Researcher: The target is the flagellar protein FlbD from Micrococcales.

Target sequence: MIVVTRLNGSGFAVNPDLVERIQETPDTTLIMVDGAKYIVRESMVEVIDRIAAYRARIVTMAYGTDSGNATGPQPTLAAVAPLHAAPAPRSIDGGR

Starting minibinder: STYEIMKRVAKKLAREHPEIVREFLDKLREGGTSPKGIRRTALEFADKVRKALEEAGDEDSRRILEMIKNPKDLPAVLNFVLVEAIDALLNQ

The two are predicted to dock like this:
Amino acid sequence: MIVVTRLNGSGFAVNPDLVERIQETPDTTLIMVDGAKYIVRESMVEVIDRIAAYRARIVTMAYGTDSGNATGPQPTLAAVAPLHAAPAPRSIDGGR
Amino acid sequence: STYEIMKRVAKKLAREHPEIVREFLDKLREGGTSPKGIRRTALEFADKVRKALEEAGDEDSRRILEMIKNPKDLPAVLNFVLVEAIDALLNQ
């Protein structure tokens, strides 16, 4: 969820996964996959910044936790099954 | 729409240049995910992304190249495209 601002100044939450299009004229309008439209005070650039920050937190939490002392919620699949015998990941880094 | 163009470009970038996307992910894991941190990291990849879009040569890539000529838009557009590309790379 990201928070955006109606023209009247009230904040509301939007699920970024449900945003299909963003129009900029005359105001920034979020067009949802179900056809709903929300006019917001933020520019398109501000909206995409918030969407990217949200997604970046999700992807790095899933893989950052796994790279640490793994206690993540479901590391078995998201851990890219490092049980693939393929890599010696350190060999790419240290072995040339 | 511009939003849809950016999402298509992100998928293409992940498909054709996974090395750029993996390097960006690694940098994010080191530098944190604050809005300023992500933008700073994405800017380190600006030249690599520009070159990839120039090589692709398609209309969507050209539109993104035009957008990022504006320095006010460059960090947000790069950030969005690179983060979407991570999602495309890892969740295919």

Modeller: All structures and outcomes here are computed, not measured, with each effect judged by comparing predicted interfaces.

Researcher: What does Y3W do in the binder's first helix?

Modeller: It reduces predicted binding. Tyr3 nestles against the target's Val19, Glu20, Arg21, Ile22 and Ile51, whereas the tryptophan variant cannot be placed reliably. The larger ring may not fit between the target's strand and helix. The starting sequence remains the working design.

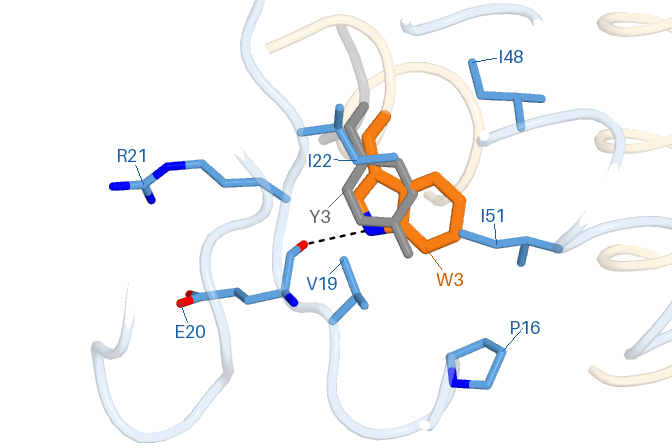
Y3W, with the old side chain gray, the new one orange, and target Pro16, Val19, Glu20, Arg21, Ile22, Ile48 and Ile51 blue. Each close-up shows one of several predicted models, with close polar atoms joined by dashes; the text counts only contacts that most of the models share.

Researcher: And T2D, next door?

Modeller: Predicted binding is improved, and T2D enters the working design. Aspartate lies against target Met44 as threonine does, and contacts appear elsewhere: binder Tyr3 with target Ile48, binder Asp73 with target Val45, and binder Ala76 with target Asp49. A negative charge often stabilizes the beginning of a helix, which might help seat this one.

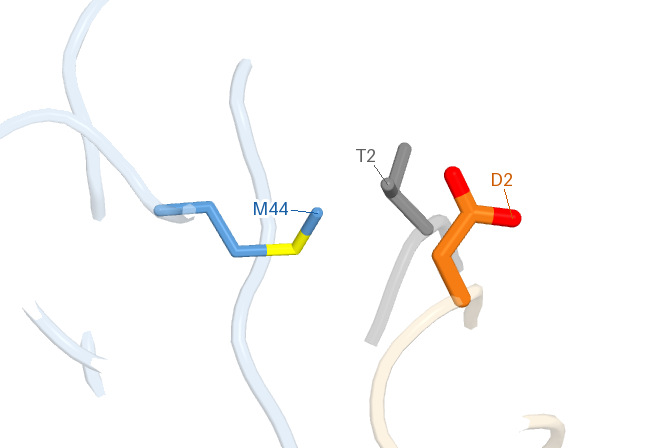
T2D beside target Met44.

Researcher: How does A76L fare in the fifth helix?

Modeller: Predicted binding is greatly reduced. Ala76 sits against the target's Ile48 and Asp49, and with leucine the binder's position becomes uncertain. The helices probably approach too closely here to accommodate a bulky side chain easily.

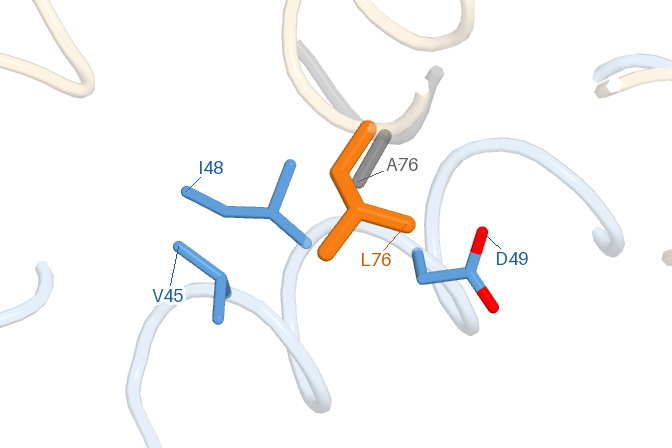
A76L with target Val45, Ile48 and Asp49.

Researcher: What about E4F, back in the first helix?

Modeller: That sharply reduces predicted binding. Glu4 rests against target Arg21, while phenylalanine leaves no dependable arrangement of the complex. An acidic side chain plausibly suits the arginine's surroundings better than an oily ring, although no salt bridge is modelled between them.

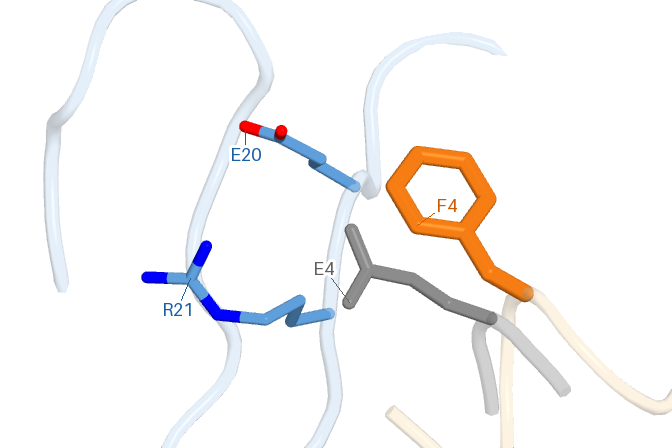
E4F with target Glu20 and Arg21.

Researcher: Suppose position 2 takes the amide, D2N.

Modeller: Predicted binding is reduced, so aspartate stays. Asparagine still meets target Met44, but binder Ala76 loses target Asp49. Since aspartate outranks both threonine and the similarly shaped asparagine, its charge is the likely advantage.

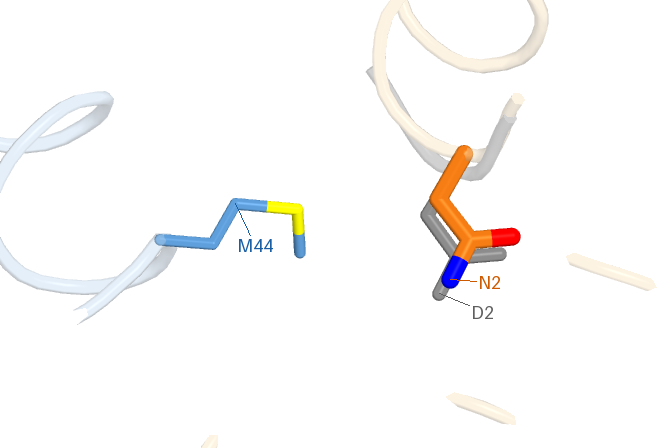
D2N beside target Met44.

Researcher: What happens with K7L, further along that helix?

Modeller: The variant has reduced predicted binding. Lys7 only grazes target Val19, leucine finds no lasting partner, and binder Ala76 again parts from target Asp49. A polar residue may suit this edge better, though such a faint contact explains little.

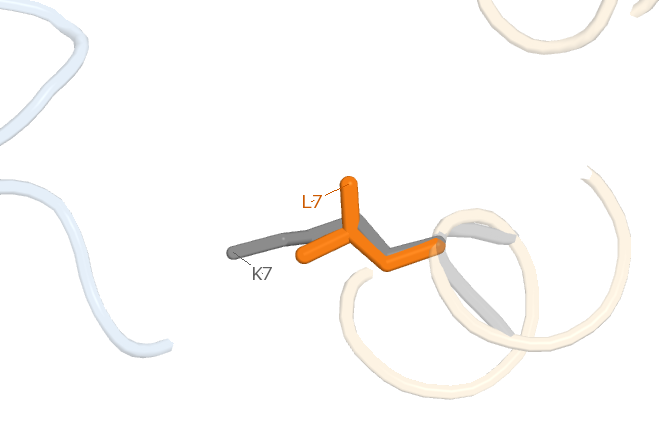
K7L, with the old binder laid onto the new pose and no target residue close enough to draw.

Researcher: And K72H, in the loop before the fifth helix?

Modeller: Predicted binding is essentially unchanged. Lysine brushes target Val45 and histidine makes no consistent contact, which suggests that this light touch contributes little. The working design keeps Lys72.

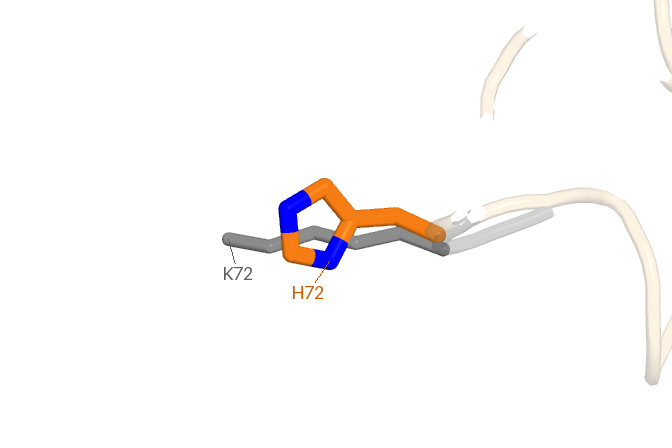
K72H, with no target residue near enough to show.

Researcher: F80Y adds a hydroxyl in the fifth helix. What follows?

Modeller: A large reduction in predicted binding. Phe80 lies on a hydrophobic patch formed by the target's Ile48, Ile51 and Ala52, and the tyrosine variant has no trustworthy placement. The hydroxyl would probably crowd that patch or be buried without a hydrogen-bonding partner.

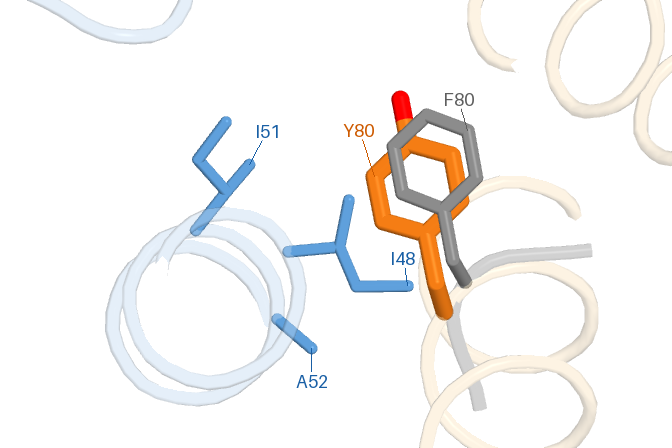
F80Y with target Ile48, Ile51 and Ala52.

Researcher: What about V83T, one turn on?

Modeller: It reduces predicted binding. Threonine keeps valine's contacts with the target's Arg55 and Ala56, but binder Thr33 loses its own contact with that alanine. Valine and threonine are nearly the same shape, so the cost probably comes from putting a hydroxyl where a methyl group fits comfortably.

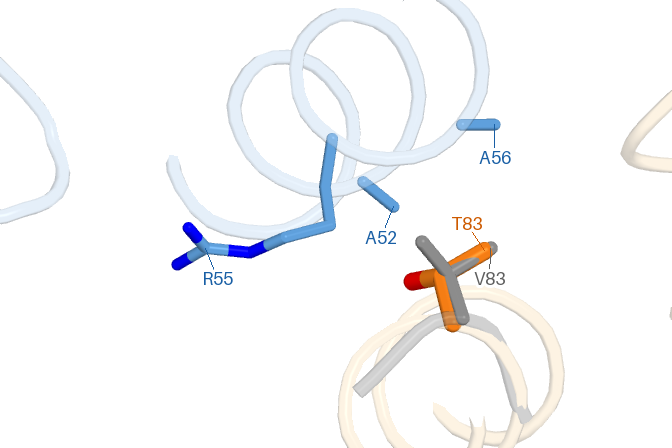
V83T with target Ala52, Arg55 and Ala56.

Researcher: How does D87M compare, in the same helix?

Modeller: It leaves predicted binding about the same. Aspartate skims target Val59, and methionine skims both that residue and target Arg55. Binder Asn79 and Leu90 gain contacts with target Ala52 and Val59, respectively, but these bring no clear benefit, and Asp87 stays.

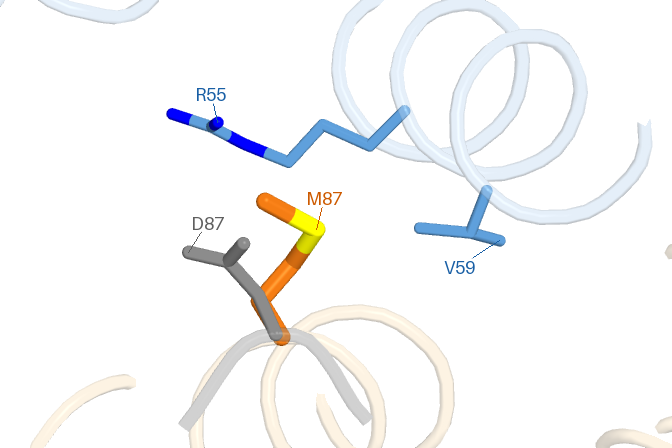
D87M with target Arg55 and Val59.

Researcher: And Q92M, at the binder's C-terminus?

Modeller: Predicted binding is effectively unchanged. Neither side chain engages the target consistently, as might be expected of a loose chain end. Binder Leu28 picks up a contact with target Thr60, but the mutation is not carried forward.

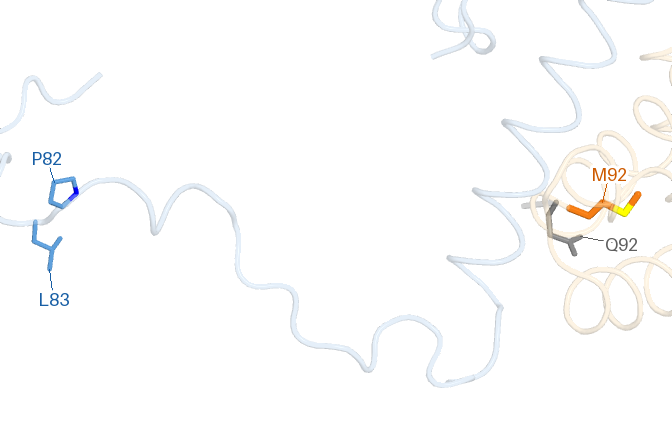
Q92M with target Pro82 and Leu83.

Researcher: What does V77A do in the fifth helix?

Modeller: Predicted binding is reduced. Valine has only a glancing contact with target Ile48, which alanine does not maintain. The losses spread further: binder Asp2, Asp73 and Ala76 separate from target Met44, Val45 and Asp49, respectively. Val77 may therefore support the binder's shape and hold other residues in position.

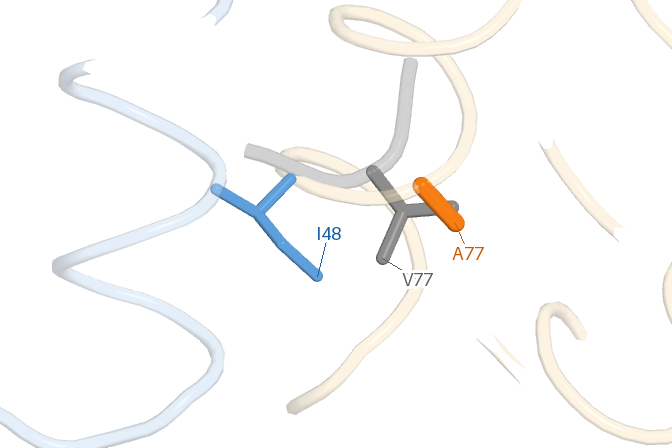
V77A near target Ile48.

Researcher: And V77G at the same position?

Modeller: Here predicted binding is greatly reduced, and the complex has no reliable geometry. Glycine removes the side chain that reaches toward target Ile48 and also tends to destabilize helices. The order of valine, then alanine, then glycine fits a structural role.

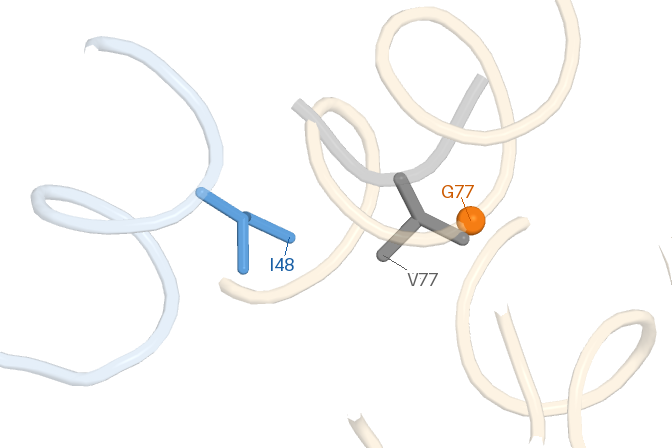
V77G laid onto the earlier design's pose, with target Ile48.

Researcher: What comes of E84L, also in the fifth helix?

Modeller: It reduces predicted binding severely. Glu84 lies along target Arg55 and forms a salt bridge with it. Leucine cannot supply that opposite charge, which is the likeliest reason the variant lacks a well-defined position on the target.

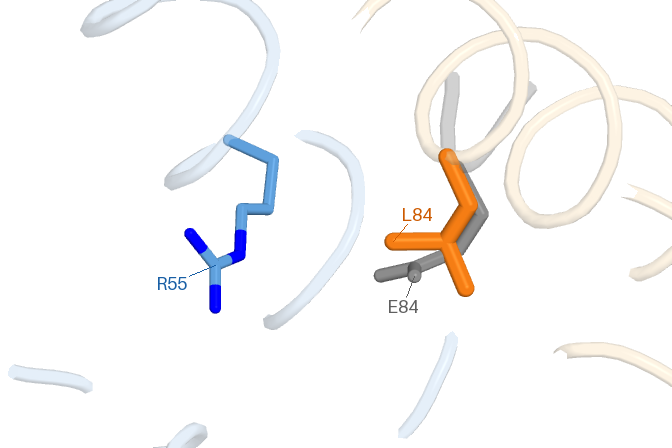
E84L beside target Arg55.

Researcher: What about S1L, at the N-terminus?

Modeller: Predicted binding is much reduced, and the docking becomes uncertain. Serine makes only light contact with the target's Arg21 and Ile22. Leucine might crowd this corner or disturb the start of the first helix, but those contacts alone do not explain so large an effect.

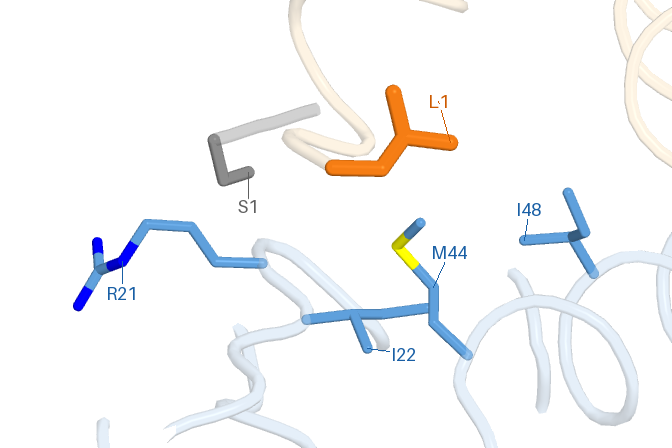
S1L laid onto the earlier design's pose, with target Arg21, Ile22, Met44 and Ile48.

Researcher: How does N79A fare in the fifth helix?

Modeller: It improves predicted binding and joins T2D in the working design. Asparagine grazes the target's Asp49 and Ala52, while alanine grazes only Ala52. Binder Asp73 also loses target Val45, and binder Ala76 loses target Asp49, so the contacts do not account for the gain. Alanine's stronger preference for helices is one possible reason.

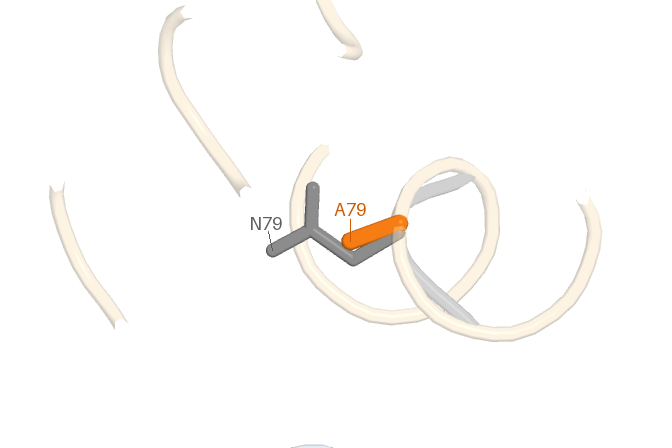
N79A, with the old binder laid onto the new pose and no target residue within drawing range.

Researcher: And L90R, near that helix's end?

Modeller: Predicted binding stays about level. Leucine lightly touches target Val59, arginine does the same with target Ile58 and Val59, and binder Arg29 gains a contact with target Thr60. This position seems exposed enough to tolerate a charge. The working design retains Leu90.

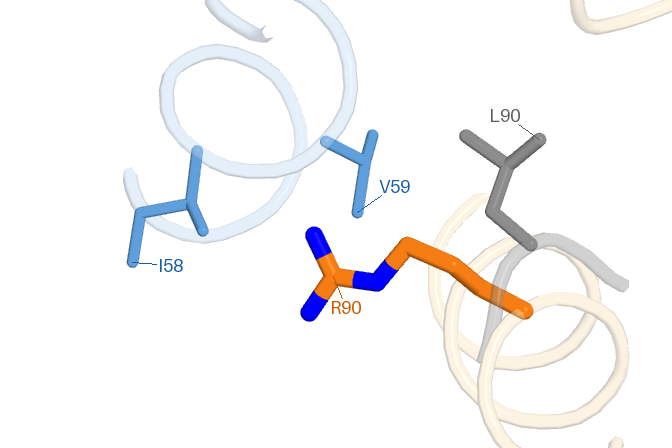
L90R with target Ile58 and Val59.

Researcher: What does I86A do, a turn earlier?

Modeller: Predicted binding is improved, and the working design becomes T2D/N79A/I86A. Isoleucine presses against target Val59, which alanine scarcely reaches. However, the binder's second helix gains contacts: its Leu25 meets target Val59 and Tyr63, and its Arg29 meets target Thr60. Removing bulk may let that helix settle closer to the target.

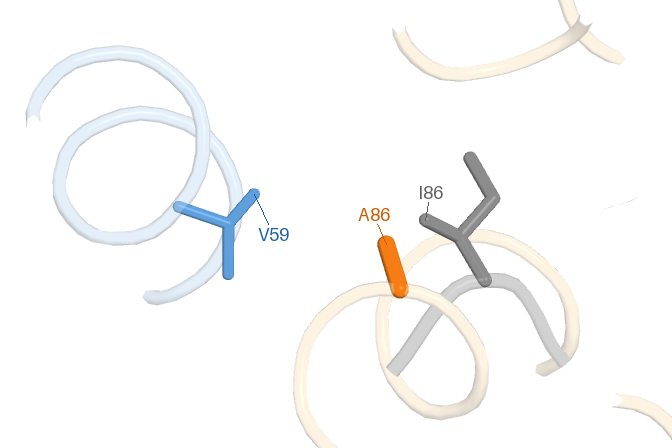
I86A beside target Val59.

Researcher: What does A76L do in this working design?

Modeller: It reduces predicted binding, so Ala76 stays. Alanine contacts target Ile48, and leucine reaches target Val45 as well, but binder Met6 loses target Ile48 and binder Val83 loses target Ala52. The penalty is smaller than in the earlier background, though both results fit a large side chain propping the interface apart.

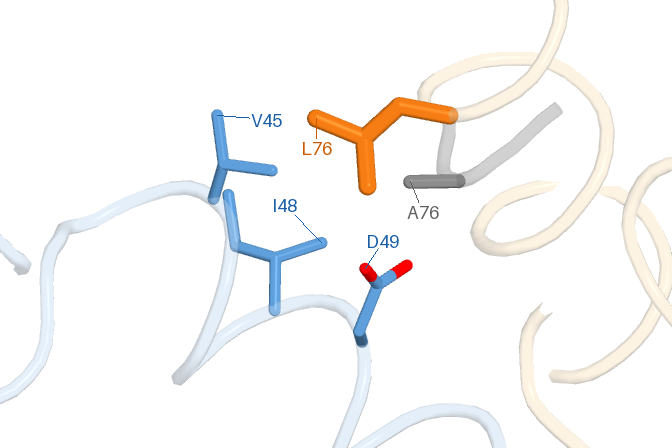
A76L with target Val45, Ile48 and Asp49.

Researcher: Which design is best overall?

Modeller: The one carrying T2D/N79A/I86A. Its predicted binding is greatly improved over the start, and its interface is modelled with confidence.

Final sequence: SDYEIMKRVAKKLAREHPEIVREFLDKLREGGTSPKGIRRTALEFADKVRKALEEAGDEDSRRILEMIKNPKDLPAVLAFVLVEAADALLNQ

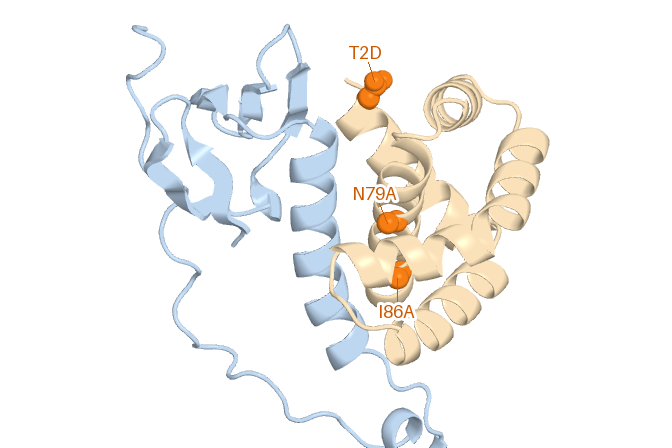
The whole final complex, with the target pale blue, the binder pale orange, and the side chains changed by T2D/N79A/I86A as orange spheres.

Researcher: So what does this target want from a binder?

Modeller: The predictions favor a closely fitted, mostly hydrophobic surface along the target helix that runs through Ile48, Ala52, Ala56 and Val59. Binder Tyr3 links the target's Ile48 and Ile51 to its neighboring strand, with binder Met6 and Phe80 also covering Ile48. Binder Val83 supplies a compact nonpolar side chain against target Ala52 and Ala56. Further along, binder Leu25, Leu28 and Arg29 cover the region around target Val59, Thr60 and Tyr63.

Around that core, the predictions favor acidic binder residues: Glu84 opposite target Arg55, Glu4 beside target Arg21, and Asp2 at the start of the first helix. Binder Arg39 also forms a modelled salt bridge with target Asp49, though no variant tests it. Small side chains are preferred at binder positions 1, 76, 79 and 86, while position 77 does better with valine than with either smaller replacement.

The predictions argue against extra bulk at binder positions 1, 3 and 76, hydroxyls at 80 and 83, and hydrophobic replacements for Glu4, Lys7 or Glu84. The substitutions at binder positions 72, 87, 90 and 92 make little difference to predicted binding.